The target is a Mut7-C RNAse domain-containing protein from unclassified Candidatus Omnitrophota.

Target sequence: MKFILTRELGRLAKWLRILGYDTIYCDKDDRSRLVIVSLRDERVILTRNAGMSRFTGIRMVLIKEDSVEKQLEQIIKELGLEISGDKTFSRCVDCNEPLMTLSRDKAKDKVPPYVFRTQNEFKTCSACAKIFWQGSHSQLVKKFLRRIDTEKAGV

Starting minibinder sequence: PSREEVERKIQEIKMMIKYAETLADFKNILRKLLKLREEAEGYPDLKEHAEFLIDVVETHIKEMQ

The predicted pose of the binder on its target:
């Protein structure tokens, strides 16, 4: 499943990319481009703009929640979205490109020393050359997944 | 035309938008949308859908020029 988001959803776009979803973020108000890209790529539109939700055949979710955590919970429930550890750490949060594996040797002098000592796996983005590791991002994802599981079990 | 025929034409136009690349492609789509809006006069919701797509396509054509 692929997404395209309006400008007010920038944090949500980053989180969807962390979770491994192909996500276009529109940082400018360009409704026509957003609709055309959505049709071309078969992307679900995520927006807080209620005016777009009335038309049959445009797949969109009207985001009602203010916090990114609740926004993710809304999307997971409404779209039946799969959250999997296998998909996390697979996509550049900034460029939306798939990450490529970087050998530990090639990461040695390119990351902080404590990160090099504590992390086993490194990845890089071919577009921006940033180096990523699963450490703190993995902990935030695990924390979020535990909250979702607890809320489903409690209700 | 029947409601079903207008609905089918809306879906056909969405498919045309999906594969459109050139200014000429979008101008052709706009001509079909303007005709479809007339055919949808008896179905206010479908007419509104066609007008939405007209606005999207017209704006995109302006941006390409």
């Amino acid at each position: 499943m692929k997404f395209i988001l309006t400008r007010e959803l920038g944090r949500l776009a980053k989180w969807l990319r962390i979770l491994g979803y192909d996500t276009i973020y529109c940082d400018k108000d360009d409704r026509s481009r957003l609709v055309i890209v959505s049709l071309r790529d078969e992307r679900v539109i995520l927006t807080r703009n209620a005016g777009m939700s009335r038309f049959t055949g445009i797949r969109m979710v009207l985001i009602k929640e203010d916090s990114v955590e609740k926004q993710l919970e809304q999307i997971i429930k409404e779209l039946g979205l799969e959250i999997s550890g296998d998909k996390t750490f697979s996509r550049c949060v900034d460029c939306n490109e798939p990450l490529m594996t970087l050998s530990r040797d090639k990461a040695k002098d390119k990351v902080p020393p404590y990160v090099f000592r504590t992390q086993n796996e490194f990845k890089t983005c071919s577009a921006c050359a940033k180096i990523f590791w699963q450490g703190s991002h993995s902990q935030l994802v695990k924390k979020f997944l535990r909250r979702i599981d607890t809320e489903k079990a409690g209700v | 035309p029947s409601r079903e025929e207008v609905e089918r034409k809306i879906q056909e136009i969405k498919m045309m938008i999906k594969y459109a690349e050139t200014l000429a492609d979008f101008k052709n789509i706009l001509r079909k949308l303007l005709k479809l809006r007339e055919e949808a006069e008896g179905y206010p919701d479908l007419k509104e859908h066609a007008e939405f797509l007209i606005d999207v396509v017209e704006t995109h054509i302006k941006e390409m020029q």

All structures and binding outcomes here were computed from models of the complex, and none was measured.

## Variant 1

With H60→Q and E63→R, both in helix 3, the binder was predicted to perform better than the starting design. E63 had placed a negative charge near the target's D30, and arginine turned that likely repulsion into a salt bridge. Q60 rested against the target's I36, as histidine had. Elsewhere, the binder's V56 gained a backbone hydrogen bond to target S32, while binder I17 lost contact with I36.

The charge reversal offered the clearest explanation, although it was not tested alone. This variant became the incumbent, the design to beat.

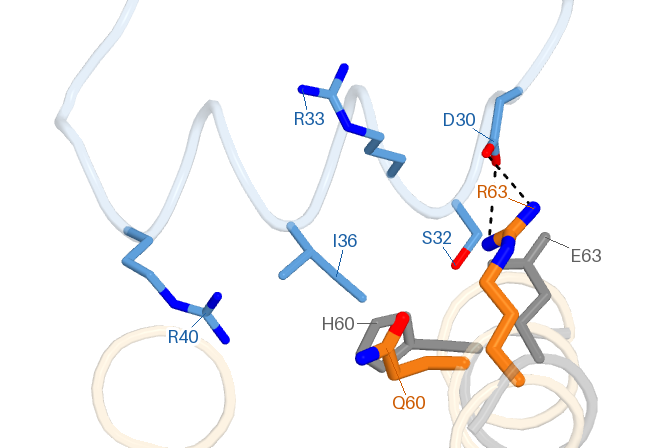
E63→R and H60→Q near target D30, S32, R33, I36 and R40, with old side chains in gray, new ones in orange and target residues in blue. Dashes in these pictures mark polar contacts in a single prediction; only those that persist from model to model count as bonds in the text.

## Variant 2

K62→A likely left complex formation unaffected. Although next in sequence to the binder's R63, this helix 3 position made no steady target contact as lysine or alanine, so shortening it removed nothing evident from the interface. K62 stayed.

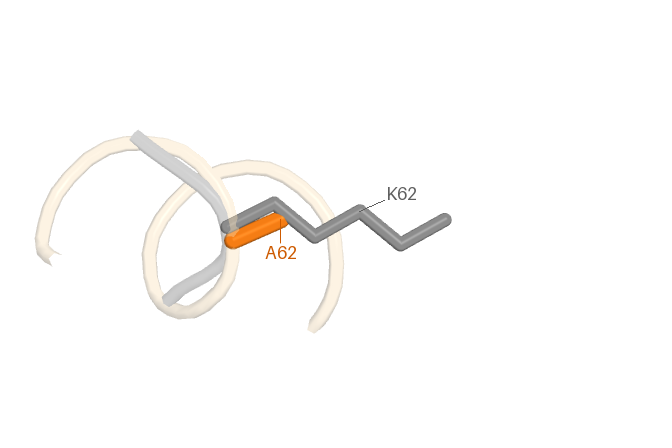
K62→A, with no target residue close enough to be drawn.

## Variant 3

For E48→G, the computed call was no difference. Both residues only grazed the target's F55 from helix 3. The binder's K14 lost a hydrogen bond to the backbone of target T56 without apparent cost. Glycine tends to destabilize helices, but no net penalty showed here, and the incumbent stood.

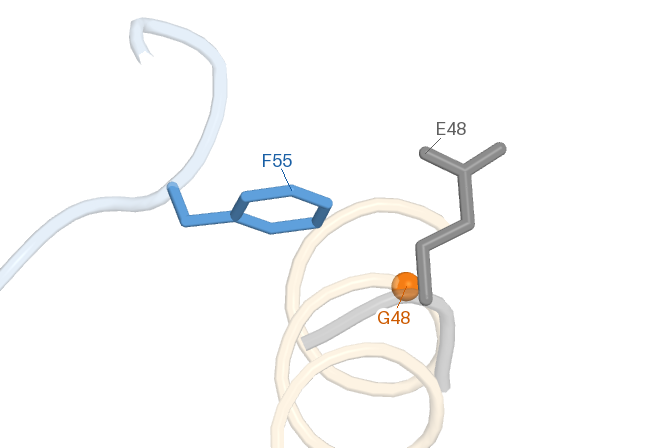
E48→G beside target F55.

## Variant 4

The pair K18→N and Q60→T was a heavy loser for predicted binding, and the variant could not be placed confidently on the target. In the incumbent, K18 on helix 1 had lain against target L39 and formed a salt bridge with target E42, while Q60 touched I36. Asparagine lacks lysine's charge and reach, and threonine is shorter than glutamine and less comfortable in a helix. Either could have been responsible, and neither was kept.

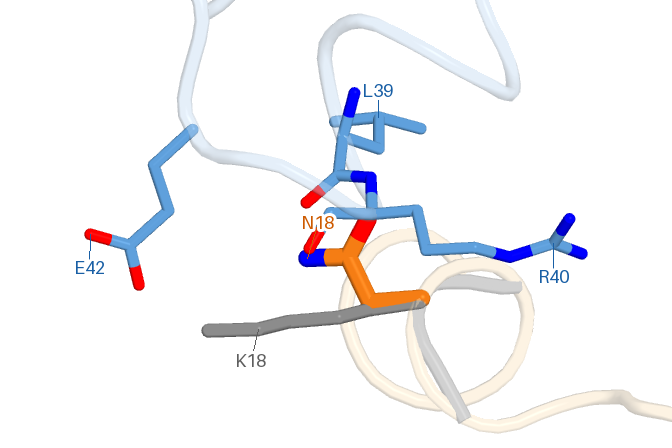
K18→N, laid onto the earlier design's pose, near target L39, R40 and E42.

## Variant 5

Edited by V56→E and Q60→H, the binder was expected to bind much less strongly, and no reliable pose emerged. Its V56 had nestled from helix 3 against target S32, V35 and I36. Glutamate would put a charge on that largely nonpolar surface, where shedding water is costly. Histidine had contacted I36 from position 60 in the starting design, which made glutamate the likelier culprit, though this was not isolated. Both were dropped.

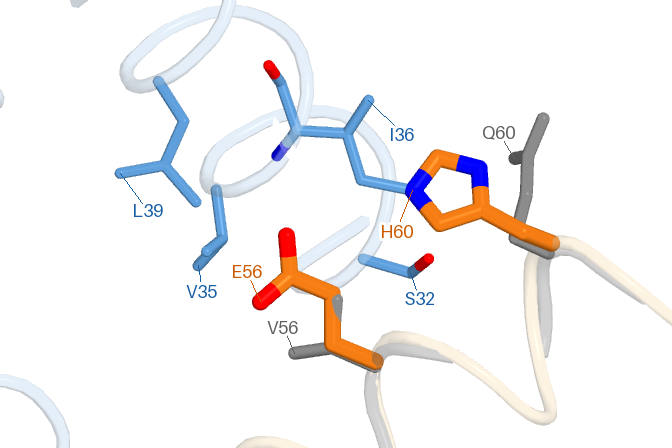
V56→E and Q60→H, laid onto the earlier design's pose, near target S32, V35, I36 and L39.

## Variant 6

Predicted affinity after F52→Y and Q60→S was sharply reduced. On helix 3, tyrosine kept phenylalanine's contacts with target R31, V35, F55 and I58 and added a hydrogen bond to the backbone of target M52. Serine gave up the contact with target I36 and hydrogen-bonded to S32 instead.

New hydrogen bonds need not be a net gain, since polar groups must give up water to form them. That cost or the lost I36 packing may have mattered. The incumbent stood.

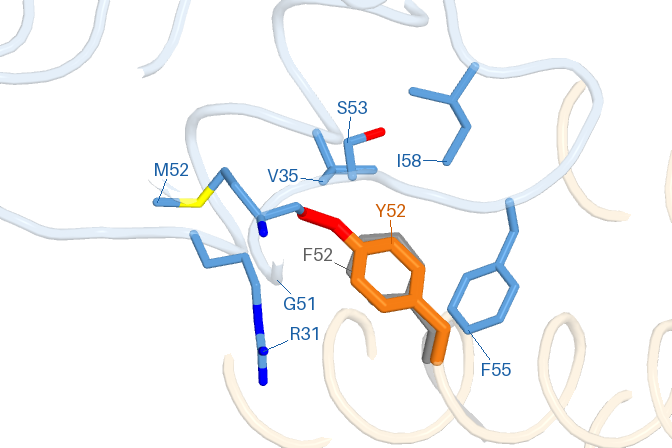
F52→Y among target R31, V35, G51, M52, S53, F55 and I58.

## Variant 7

The Q60→M form performed far worse than the incumbent in the predictions. Methionine still packed against the target's I36, and a nonpolar side chain might have seemed a natural partner for isoleucine, so the contacts did not explain the drop. This single substitution did show that position 60 was sensitive, and its replacement may have contributed to the previous three losses. Q60 stayed.

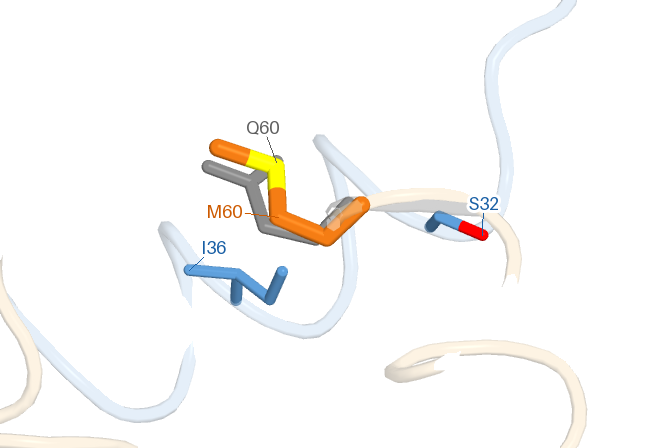
Q60→M near target S32 and I36.

## Variant 8

K18→R with F52→H likely disfavored complex formation strongly, leaving no trustworthy pose. Arginine preserved the charge that K18 had offered target E42, but with a bulkier, differently shaped tip. Histidine put a smaller, more polar ring where the binder's F52 had met target R31, V35, F55 and I58. Poorer nonpolar packing was plausible, but the two effects could not be separated. Neither was carried forward.

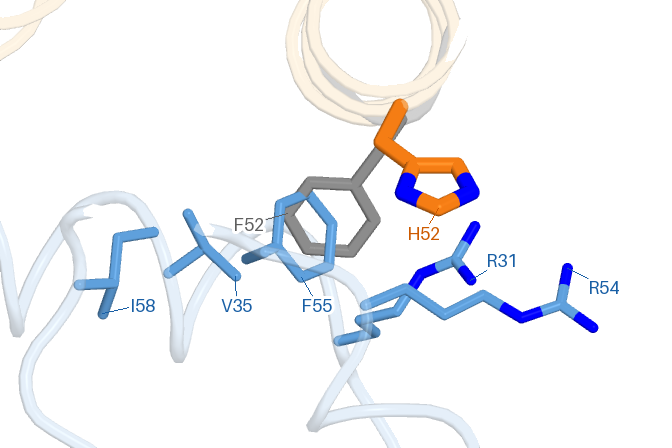
F52→H among target R31, V35, R54, F55 and I58.

## Variant 9

For E48→A and H49→Y, the modelled call was no difference. Alanine brushed the target's F55, as glutamate had. Next door on helix 3, H49 had packed against target F55 and T56, whereas tyrosine met F55 and I58. The binder's K14 again lost its hydrogen bond to that threonine's backbone. Contacts appeared to have been rearranged without net benefit, and the incumbent stood.

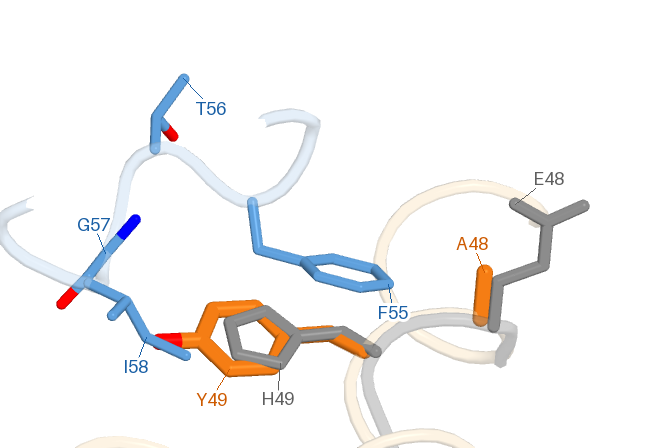
H49→Y and E48→A beside target F55, T56, G57 and I58.

## Variant 10

I'd call H49→Q neutral for predicted binding. Glutamine gave up histidine's packing on target F55 and T56 and only skimmed T56 and G57. The histidine ring therefore seemed to contribute little against this loop, but replacing it gained nothing, and H49 stayed.

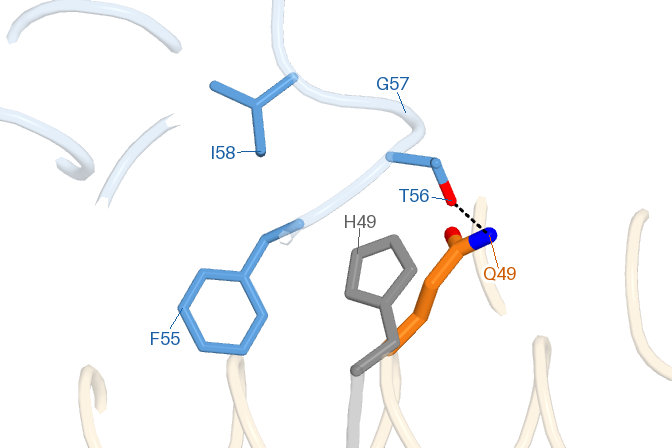
H49→Q beside target F55, T56, G57 and I58.

## Variant 11

Given E4→R and H49→Y, the binder was expected to bind more strongly. Tyrosine retained histidine's packing on target F55 and T56 and added a hydrogen bond to the backbone of that threonine. Position 4, on helix 1, had no steady target contact before or after.

The new bond was an attractive explanation, because it had been absent when Y49 accompanied E48→A in a neutral variant. However, E4→R also made the binder more positive and might have acted indirectly, so neither could take sole credit. Both entered the new incumbent.

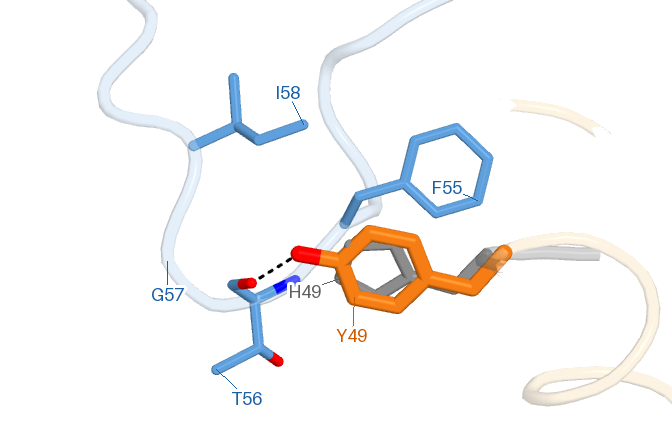
H49→Y beside target F55, T56, G57 and I58.

## Variant 12

Predicted affinity after K14→L was improved. From helix 1, lysine had touched target L39 and hydrogen-bonded to the backbone of target T56. Leucine kept the L39 contact and also settled against G57 and I58, while the binder's Q11 took over hydrogen bonding to that backbone. The binder's K18 lost contact with target R40, and its F52 with target I58.

A nonpolar side chain probably suited the patch between L39 and I58 better than a charged one. With only one substitution made, the gain belonged to L14, and this variant became the incumbent.

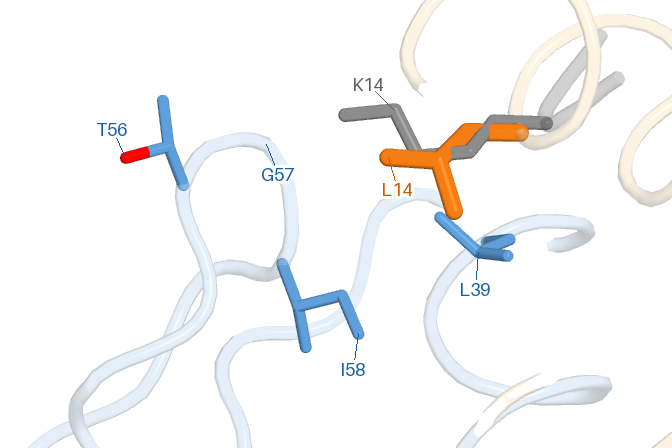
K14→L near target L39, T56, G57 and I58.

## Variant 13

The form carrying K18→N and F52→W was predicted to perform far worse than the incumbent, and its position on the target was uncertain. Asparagine could not reproduce the salt bridge from K18 to target E42. Tryptophan may have been too large for the space that the binder's F52 occupied among target R31, V35, M52 and F55. K18→N had now appeared in two large losses, but never alone. Both substitutions were discarded.

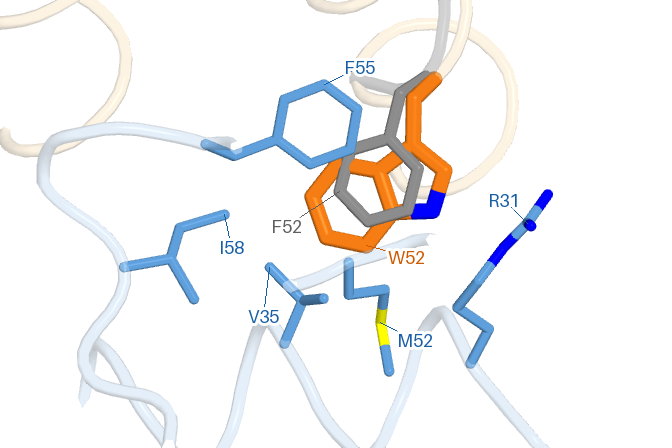
F52→W, laid onto the earlier design's pose, among target R31, V35, M52, F55 and I58.

## Variant 14

F26→W with F52→L likely left complex formation unaffected. On helix 2, tryptophan contacted target I36, as phenylalanine had. The binder's L52 held on to target R31, M52 and F55 but no longer reached V35. Elsewhere, binder A20 gained a backbone hydrogen bond to target R40, and binder L14 lost contact with I58.

Position 52 thus did not strictly need an aromatic ring, although W26 might have masked a small cost. The incumbent stood.

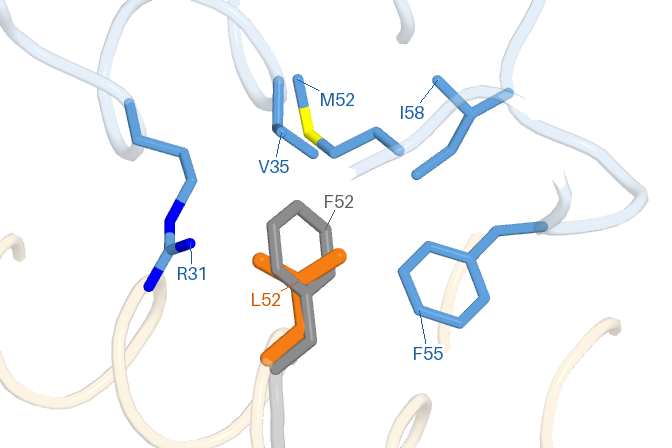
F52→L among target R31, V35, M52, F55 and I58.

## Variant 15

For E48→Q and D55→Q, the computed call was again no difference. Position 48 lost its faint touch on the target's F55, and the binder's position 55, also on helix 3, lost its salt bridge with target R31. That ion pair seemed dispensable, perhaps because water competed well for both charges. Neither glutamine was kept.

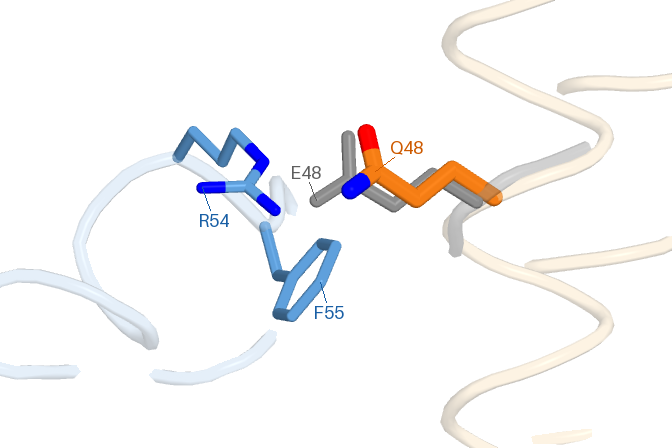
E48→Q near target R54 and F55.

## Variant 16

I'd call K18→W with V56→T a heavy loser for predicted binding, and no dependable pose was found. Tryptophan replaced the positive partner of target E42 with a bulky neutral ring. Threonine resembles valine in shape, but would bring a hydroxyl to the surface formed by target S32, V35 and I36. Either change could have undermined the interface, and the incumbent stood.

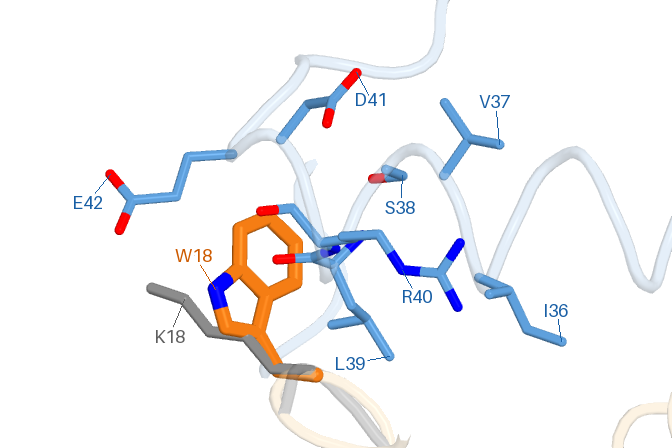
K18→W, laid onto the earlier design's pose, near target I36, V37, S38, L39, R40, D41 and E42.

## Variant 17

Edited by Q11→R, the binder was expected to bind about as strongly as before. Glutamine had hydrogen-bonded from helix 1 to the backbone of target T56, whereas arginine found no steady contact. The binder's L14 also slipped away from target I58. Neither contact appeared essential, and Q11 stayed.

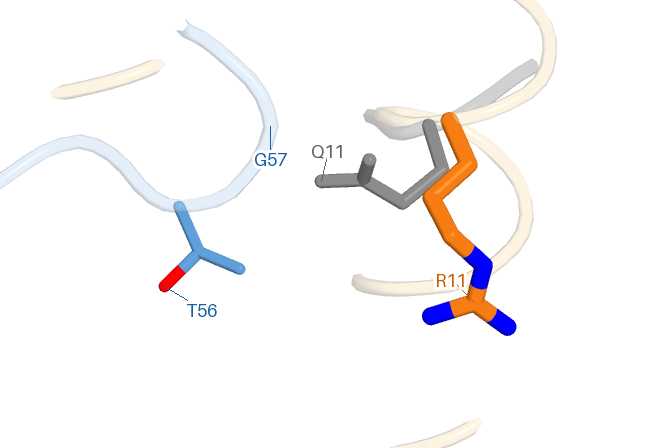
Q11→R near target T56 and G57.

## The resulting design

The best design overall was variant 12, which carried E4→R, K14→L, H49→Y, H60→Q and E63→R. It was predicted to bind far better than the starting design, with a confidently modelled interface.

Final sequence: PSRREVERKIQEILMMIKYAETLADFKNILRKLLKLREEAEGYPDLKEYAEFLIDVVETQIKRMQ

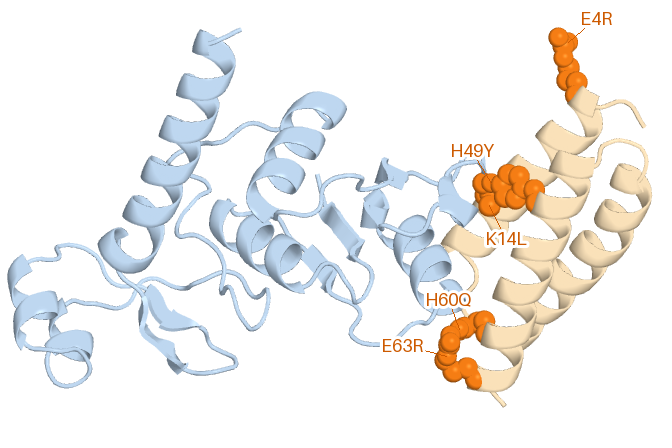
The whole final complex, with the target in pale blue, the binder in pale orange and side chains that differ from the start as orange spheres.

## What the predictions favored

The predictions favored nonpolar coverage of target V35, I36, L39, F55 and I58, supplied mainly by the binder's L14, I17, F26, Y49, F52 and V56. Leucine in place of lysine at 14 was the one isolated gain. Binder position 52 suited phenylalanine and tolerated leucine alongside W26, while tyrosine, histidine and tryptophan appeared only in large losses, as did glutamate and threonine at 56. All those losses involved a second substitution.

Around this core, the models favored positive partners for the target's acids, with K18 facing E42 and R63 facing D30. Every variant replacing K18 fared much worse, even with arginine, though none changed it alone. Glutamine was preferred at 60, beside target I36, and methionine there was enough to cause a large predicted loss. Tyrosine at 49 belonged to an improved design when accompanied by R4 and hydrogen-bonded to the target's T56 backbone.

Binder positions 11, 48, 55 and 62 tolerated the substitutions tried. The changes to avoid, on these predictions, were a like charge near target D30, polar groups or extra bulk at binder position 52, polarity at 56, and replacement of K18 or Q60.